A nanobody against lactoylglutathione lyase

The starting design was a 125-residue nanobody that sat against strands and loops of lactoylglutathione lyase from an Actinomycetes bacterium, mainly through CDR2 and CDR3. All structures and binding effects described here were computed, not measured.

Target sequence: MKPVGVQHVSIGVHDLAASITFYNLLGMTVDPSRPTFSVDGAWMQAGAQQVHLILTEKATPGLENHFAVIVDDLEACLNELGEQGVDAFRLNHVQGAGRQAFINDPSGNVIELNQPD

Starting nanobody: QVQLQESGGGLVQAGGSLRLSCAASGHTSKLFIMGWFRQAPGKEREFVGAILLPLGLTSYADSVKDRFTISRDNAKNTVYLEMNNLKPEDTAVYYCAAKEPGSNGFSFTESSSYWGQGTQVTVSS

Computed backbone of the complex, before any changes:
């Protein structure tokens, strides 16, 4: 068995419209080809991969359950997000891990912004 | 439902060290992040550093990152700020803050965060 990549990550959200607006701020766009499922959701395009939003009332998982997106200029991204009222936790730089920061989406999911070394 | 109490402030000469403590009591199991802030006379309150409690990850303001260290003792629900190579410009009231997870869990505000009453640190030249 030889996987060729990650196709998507799936996360639970509490407010679908607010979540779509938030992921649009991150530069992701709705994929309109999402079929009808028994649960409401959206597919957000991020480069060649997707983030799948599933509407749920279940509690958001803890910090260890997060995903990262690659950014080319972390400080510029954080400044832009700060102007929109999104605060971040900037991690101490560890060589080999990239420059990292955490943000929350409207449901409290943690997203890492990672500028590779 | 969470109370924070700072301790360990005092007078110290420049180049010296102090360790501040922030003890949390009450419903502490939901706490996600604890942070240190400071306010000098006539200045705005400023961020010093913070710790994410689930993984122990730390973040510091650039002005202190090589001199200050945040650590925790989970058994005592206590976070520490070790301040080394203190300078007169570090003189301030130091506040501990804590926050539960949520949609903007990294933003500390007076209405959405728990705050201690502060402890004075004075660095003489």
């Amino acid at each position: 068995m030889k996987p060729v990549g990650v196709q998507h990550v799936s996360i639970g959200v509490h407010d679908l419209a607010a979540s779509i607006t938030f992921y649009n701020l991150l530069g992701m766009t709705v994929d309109p080809s999402r079929p009808t499922f028994s649960v409401d959701g959206a597919w957000m395009q991020a480069g060649a991969q997707q983030v799948h939003l599933i509407l749920t009332e279940k509690a958001t998982p803890g910090l260890e359950n997060h995903f990262a997106v690659i950014v080319d200029d972390l400080e510029a991204c954080l400044n832009e997000l700060g102007e929109q009222g999104v605060d971040a936790f900037r991690l101490n730089h560890v060589q080999g891990a990239g420059r990292q920061a955490f943000i929350n989406d409207p449901s409290g999911n943690v997203i890492e912004l990672n500028q590779p070394d | 439902q969470v109370q924070l109490q700072e301790s360990g402030g005092g007078l110290v000469q420049a180049g010296g060290s102090l360790r501040l403590s922030c003890a949390a009591s009450g419903h502490t199991s939901k706490l996600f992040i604890m942070g240190w802030f400071r306010q000098a006379p006539g200045k705005e309150r400023e961020f010093v550093g913070a710790i994410l409690l689930p993984l122990g990850l730390t973040s510091y303001a650039d002005s202190v990152k090589d001199r200050f260290t945040i650590s925790r003792d989970n058994a005592k629900n206590t976070v520490y700020l070790e301040m080394n190579n203190l300078k007169p410009e570090d003189t301030a009231v130091y506040y501990c803050a804590a926050k539960e997870p949520g949609s903007n869990g990294f933003s500390f505000t007076e209405s959405s965060s728990y705050w201690g009453q502060g402890t004075q640190v004075t660095v003489s030249s």

Residues are numbered sequentially along each chain, not by an antibody scheme. The binder's Leu52, Pro54, Leu55 and Leu57 covered a hydrophobic patch formed by target Leu63, Phe89 and Phe102. Beside them, binder Thr58 and Ser59 hydrogen-bonded to target Asn92 and Arg90, respectively. From CDR3, Phe106 lay against target Ala88, Phe89, Phe102, Ile103 and Asn104. Each mutant was made from the best design so far, called the template.

Mutant 1. Alanine went in place of Thr58, aspartate in place of Ser59 and arginine in place of Pro101. In CDR2, Thr58 had bonded to target Asn92, while Ser59 had touched target Phe89 and bonded to the Arg90 backbone. Pro101, in CDR3, had no steady partner. Upon these changes, the complex was predicted to form less readily. No reliable pose emerged, and the loss could not be assigned to any one change.

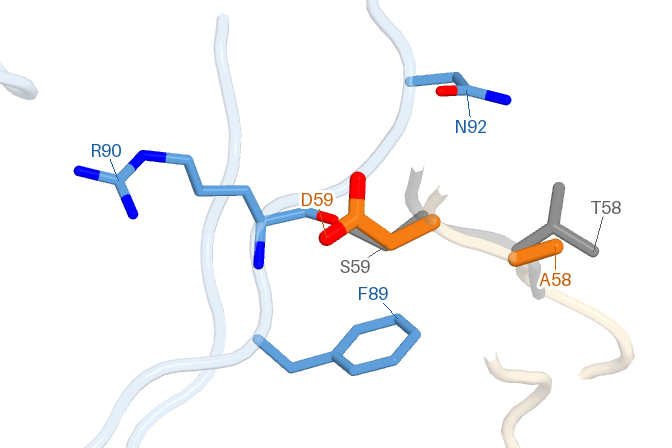
Alanine in place of Thr58 and aspartate in place of Ser59, with old side chains gray, new ones orange, and target Phe89, Arg90 and Asn92 blue. In every panel, a dashed line is a polar contact in that particular model; the description keeps to bonds found in a majority of the models.

Mutant 2. Aspartate in place of Ser59 was tried alone, removing the hydroxyl beside target Phe89 and Arg90. Per the predictions, this appeared to compromise binding severely. The nanobody could not be placed with confidence. A carboxylate probably suited neither the aromatic neighbour nor the close approach to the target backbone.

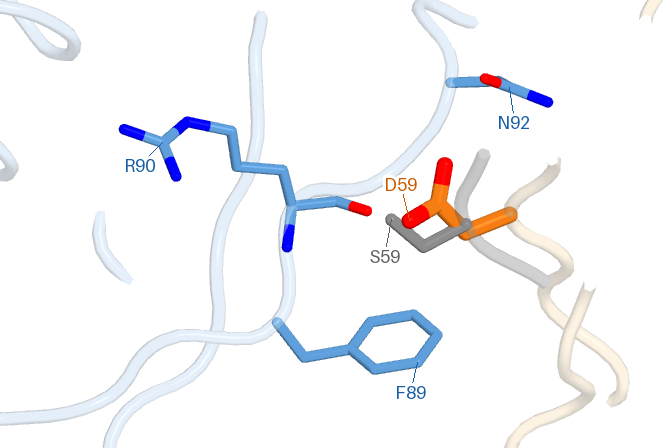
Aspartate in place of Ser59, with target Phe89, Arg90 and Asn92.

Mutant 3. This combined aspartate in place of Leu52, alanine in place of Pro54 and glutamate in place of Gly102. Leu52 had rested on target Leu63, Phe89 and Phe102, and Pro54 on Leu63, while Gly102 in CDR3 had grazed target Asn104 and Gly108. For this mutant, predicted affinity declined sharply. There was no dependable pose. Charge on the hydrophobic patch was a plausible cause, though the changes were not separated.

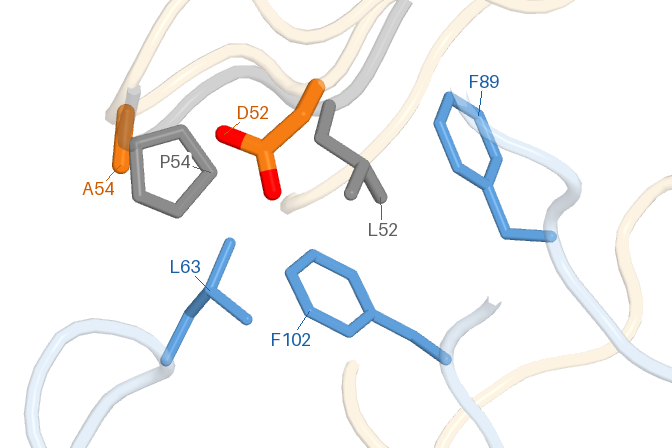
Aspartate in place of Leu52 and alanine in place of Pro54, laid onto the template's pose beside target Leu63, Phe89 and Phe102.

Mutant 4. CDR2 received asparagine in place of Leu52, phenylalanine in place of Leu55 and threonine in place of Ser59. Both leucines had lain on the hydrophobic patch, and the serine had bonded to the target's Arg90 backbone. Modelled with the target, this mutant was seemingly a far weaker binder. Its position was uncertain, so lost hydrophobic contact at 52 and crowding at 55 or 59 all remained possible explanations.

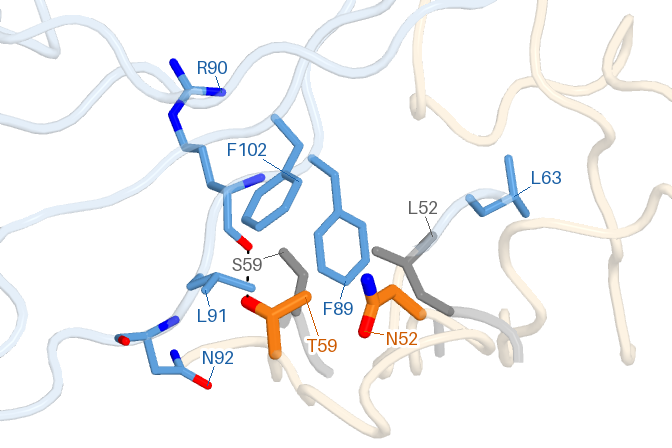
Threonine in place of Ser59 and asparagine in place of Leu52, with target residues including Leu63, Phe89, Arg90 and Phe102.

Mutant 5. Valine went in place of Leu52 on the patch, with glutamine in place of Gly102 and asparagine in place of Gly105 in CDR3. Gly102 had made only glancing contact, and the Gly105 backbone had bonded to target Asn104. Given these changes, binding was expected to be essentially unaltered, and the template was kept. Val52 still met target Leu63 and Phe89, while binder Leu55 picked up target Phe102. The glutamine found no steady partner, and the asparagine only brushed target Asn104. A smaller hydrophobic residue at 52 seemed tolerable, perhaps because a neighbour compensated.

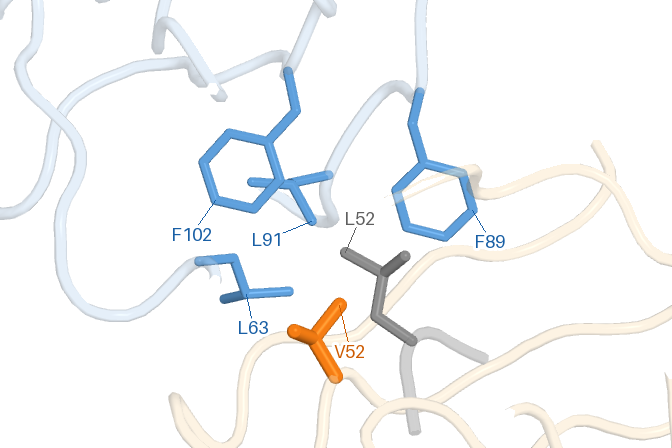
Valine in place of Leu52, with target Leu63, Phe89, Leu91 and Phe102.

Mutant 6. The changes were leucine in place of Pro54, arginine in place of Pro101 and arginine in place of Ser107. Pro54 had touched target Leu63, Pro101 had no regular contact, and Ser107 in CDR3 had hydrogen-bonded to target Asp87. Upon these changes, the complex was predicted to form more readily, and the mutant became the template. Arg107 lay against target Asp87, Leu54 grazed target Glu64, and Arg101 had no steady partner. Binder Thr58 now bonded to target Asn92 backbone to backbone. Positive charge near the aspartate may have helped, as may freeing the loops of prolines, but no change was isolated.

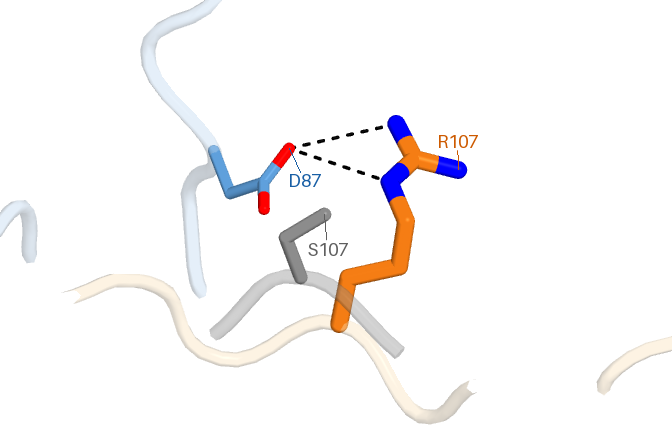
Arginine in place of Ser107, with target Asp87.

Mutant 7. Isoleucine went in place of Leu54, the CDR2 residue that had skimmed target Glu64. Per the calculations, the change appeared neutral, and it was not kept. Isoleucine made the same marginal contact, suggesting that side-chain branching mattered little at this edge.

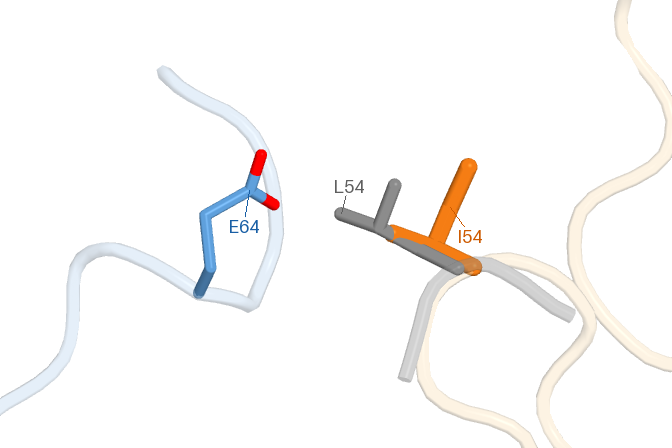
Isoleucine in place of Leu54, with target Glu64.

Mutant 8. Glutamate went in place of Leu52, which had contacted target Leu63, Phe89 and Phe102. For this mutant, computed affinity declined steeply. No trustworthy pose was found. This time the loss belonged to position 52 alone, and it probably reflected the cost of stripping water from a charge among nonpolar side chains.

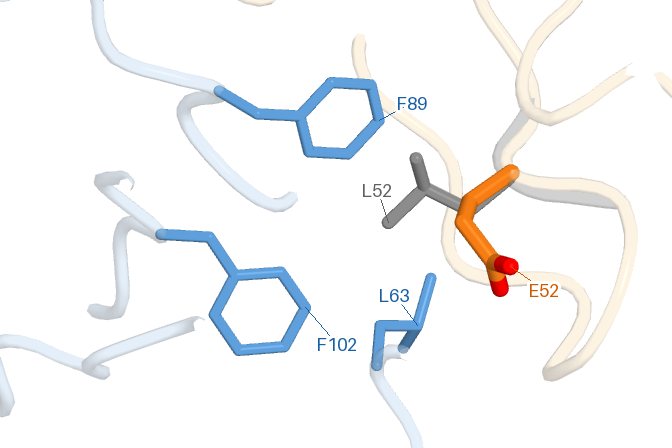
Glutamate in place of Leu52, laid onto the template's pose beside target Leu63, Phe89 and Phe102.

Mutant 9. Glutamate went in place of Leu55, which in this template lay against target Leu63 and Glu64. Modelled in the complex, the mutant was seemingly a weaker binder. Glu55 still reached target Leu63 but brought its negative charge close to Glu64, making repulsion a likely reason.

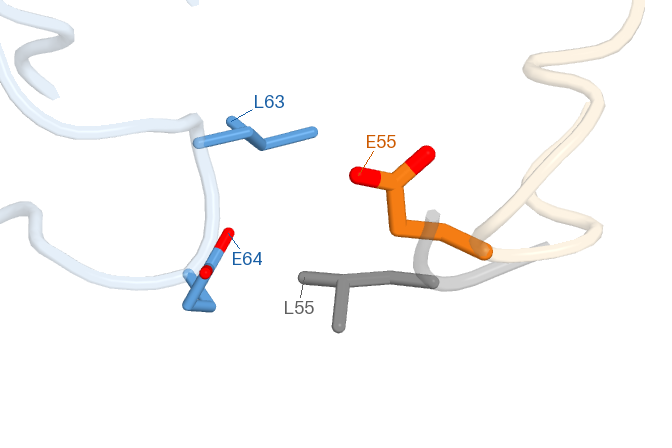
Glutamate in place of Leu55, with target Leu63 and Glu64.

Mutant 10. Phenylalanine went in place of Ser59, which had sat against target Phe89 and bonded to the Arg90 backbone. Given this change, binding was expected to be greatly diminished. The prediction settled on no clear pose. The ring could not replace the hydroxyl's hydrogen bond and was probably too large for the space.

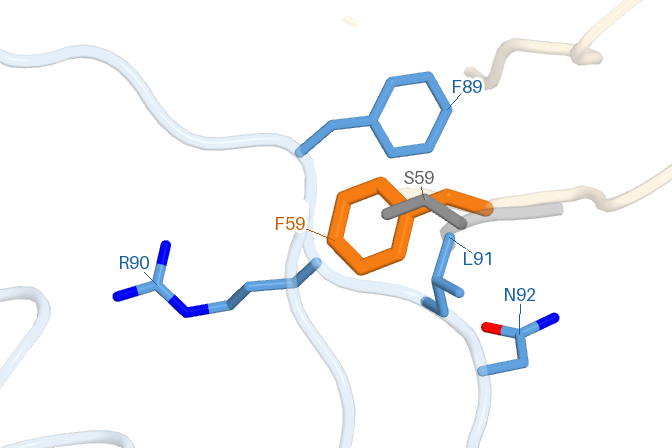
Phenylalanine in place of Ser59, with target Phe89, Arg90, Leu91 and Asn92.

Mutant 11. This carried glycine in place of Leu52, valine in place of Leu55 and arginine in place of Ser103. The leucines had covered the hydrophobic patch, while Ser103 in CDR3 had scarcely reached target Pro106 and Gly108. Upon these changes, the complex was predicted to form far less readily. With no reliable pose to inspect, the loss of nonpolar surface from CDR2 was a reasonable but unproven explanation.

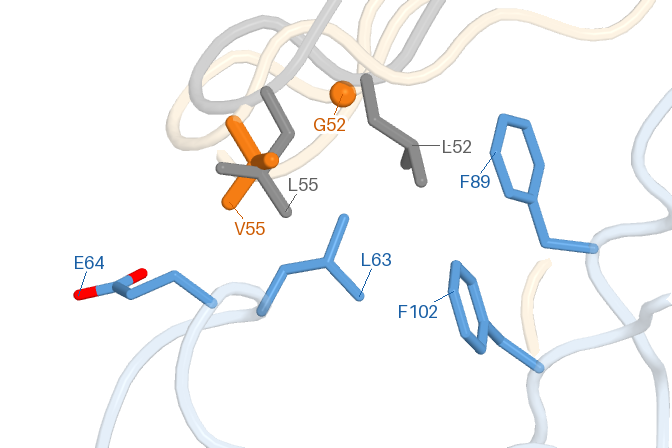
Glycine in place of Leu52 and valine in place of Leu55, with target Leu63, Glu64, Phe89 and Phe102.

Mutant 12. Glutamate went in place of Phe32, a CDR1 residue with no consistent target contact. Per the predictions, this appeared to boost binding, and the mutant became the template. Glu32 itself only brushed target Leu63. Elsewhere, binder Arg101 now leaned on target Leu63 and hydrogen-bonded to target Asn104, and binder Ala50 took over from Ile33 against target Phe89. The benefit may have come indirectly through loop positioning, since the glutamate's own contact did not explain it.

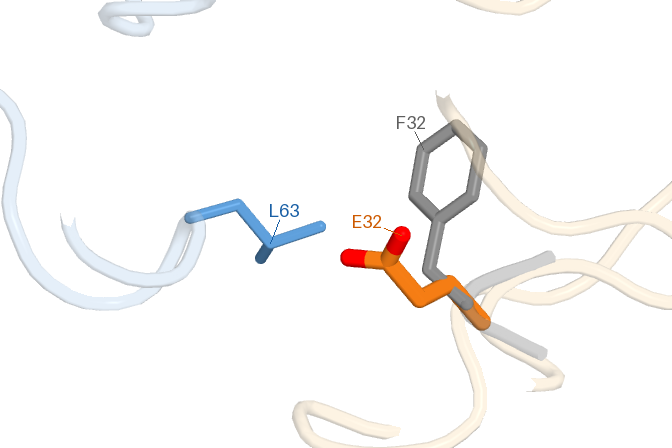
Glutamate in place of Phe32, with target Leu63.

Mutant 13. Arginine went in place of Ser103, which by now had no steady contact with the target. For this mutant, predicted affinity held steady, and the template stayed. The arginine also found no partner. Its neutrality here pointed to the CDR2 changes as the likelier cause of the loss in mutant 11.

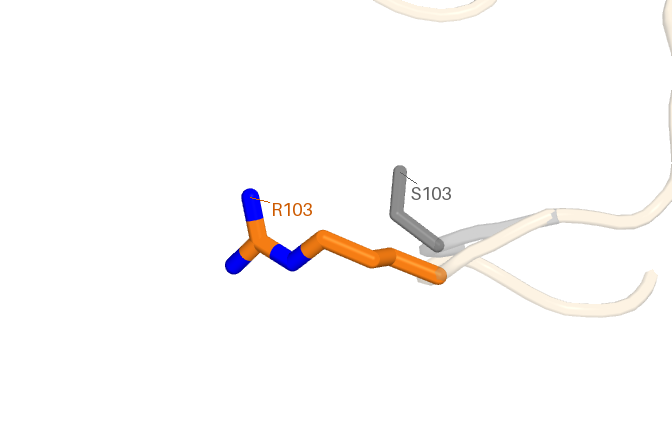
Arginine in place of Ser103, with no target residue near enough to be drawn.

Mutant 14. Arginine went in place of Leu57, which had rested on target Leu91 and Phe102 from CDR2. Modelled in the complex, this mutant was seemingly a stronger binder, and it became the template. Arg57 kept the contact with target Leu91 and added hydrogen bonds to target Gln100 and the Asn92 backbone, while binder Leu55 covered target Phe102. Arginine probably suited the site because its aliphatic stem could pack while its tip reached polar groups.

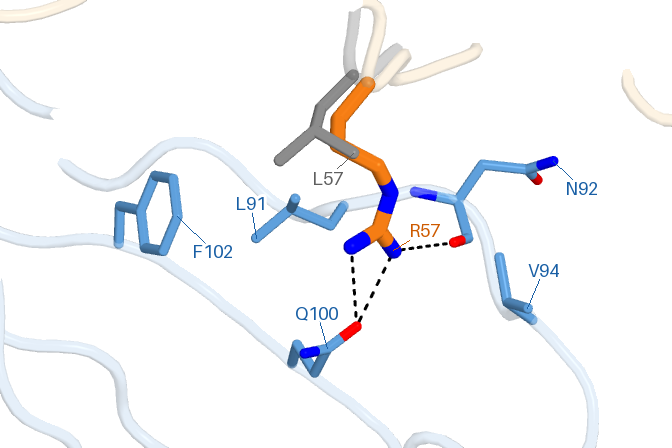
Arginine in place of Leu57, with target Leu91, Asn92, Val94, Gln100 and Phe102.

Mutant 15. Methionine went in place of Phe106 in CDR3. The ring had nestled among target Ala88, Phe89, Phe102, Ile103 and Asn104, and the backbone had bonded to target Asp87. Given this change, binding was expected to be diminished. Methionine kept most of those neighbours but lost target Asn104 and the backbone bond, and binder Arg101 lost its hold on target Leu63, Asn104 and Gly108. The rigid ring probably both filled the site and steadied the loop.

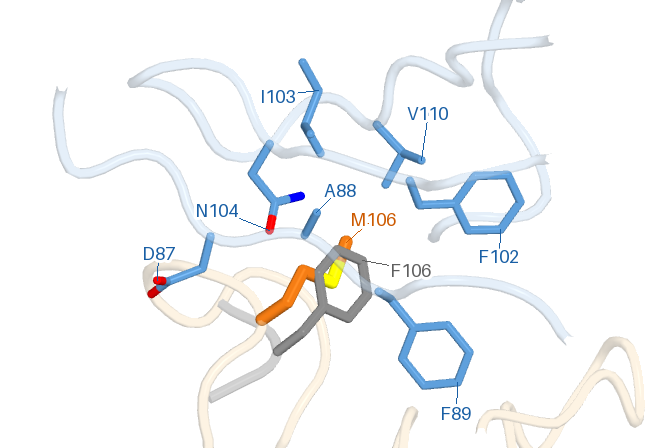
Methionine in place of Phe106, with target residues including Asp87, Phe89, Phe102 and Asn104.

The best design was mutant 14, predicted to bind far better than the start. It carried glutamate in place of Phe32, leucine in place of Pro54, and arginine in place of Leu57, Pro101 and Ser107.

Final nanobody: QVQLQESGGGLVQAGGSLRLSCAASGHTSKLEIMGWFRQAPGKEREFVGAILLLLGRTSYADSVKDRFTISRDNAKNTVYLEMNNLKPEDTAVYYCAAKERGSNGFRFTESSSYWGQGTQVTVSS

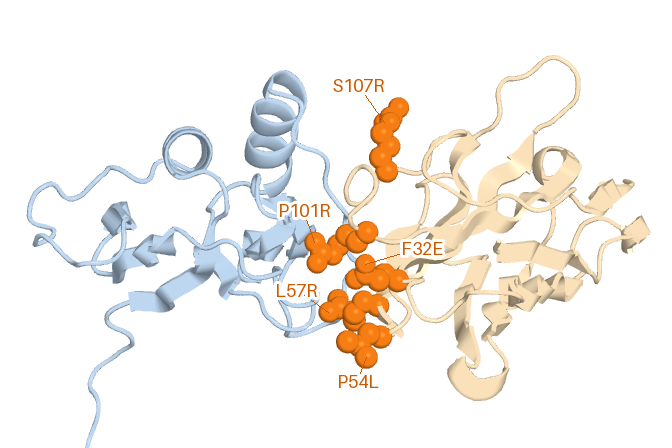
The final complex, with the target pale blue, the binder pale orange and side chains that differ from the start as orange spheres.

Overall, the predictions favored a hydrophobic centre over target Leu63, Phe89 and Phe102, supplied by binder Leu52, Leu55 and an aromatic Phe106. Valine at binder position 52 was tolerated in one combination. Alongside that centre they favored a small hydrogen-bonding serine at 59 for the target's Arg90 backbone, and arginine at 57 to reach target Asn92 and Gln100. Binder Glu32 seemed to help indirectly, while Leu54, Arg101 and Arg107 were supported only as a group. The changes to avoid in the binder were negative charge at 52, 55 or 59, a bulky ring at 59, methionine at 106, and probably trimming 52 and 55 together.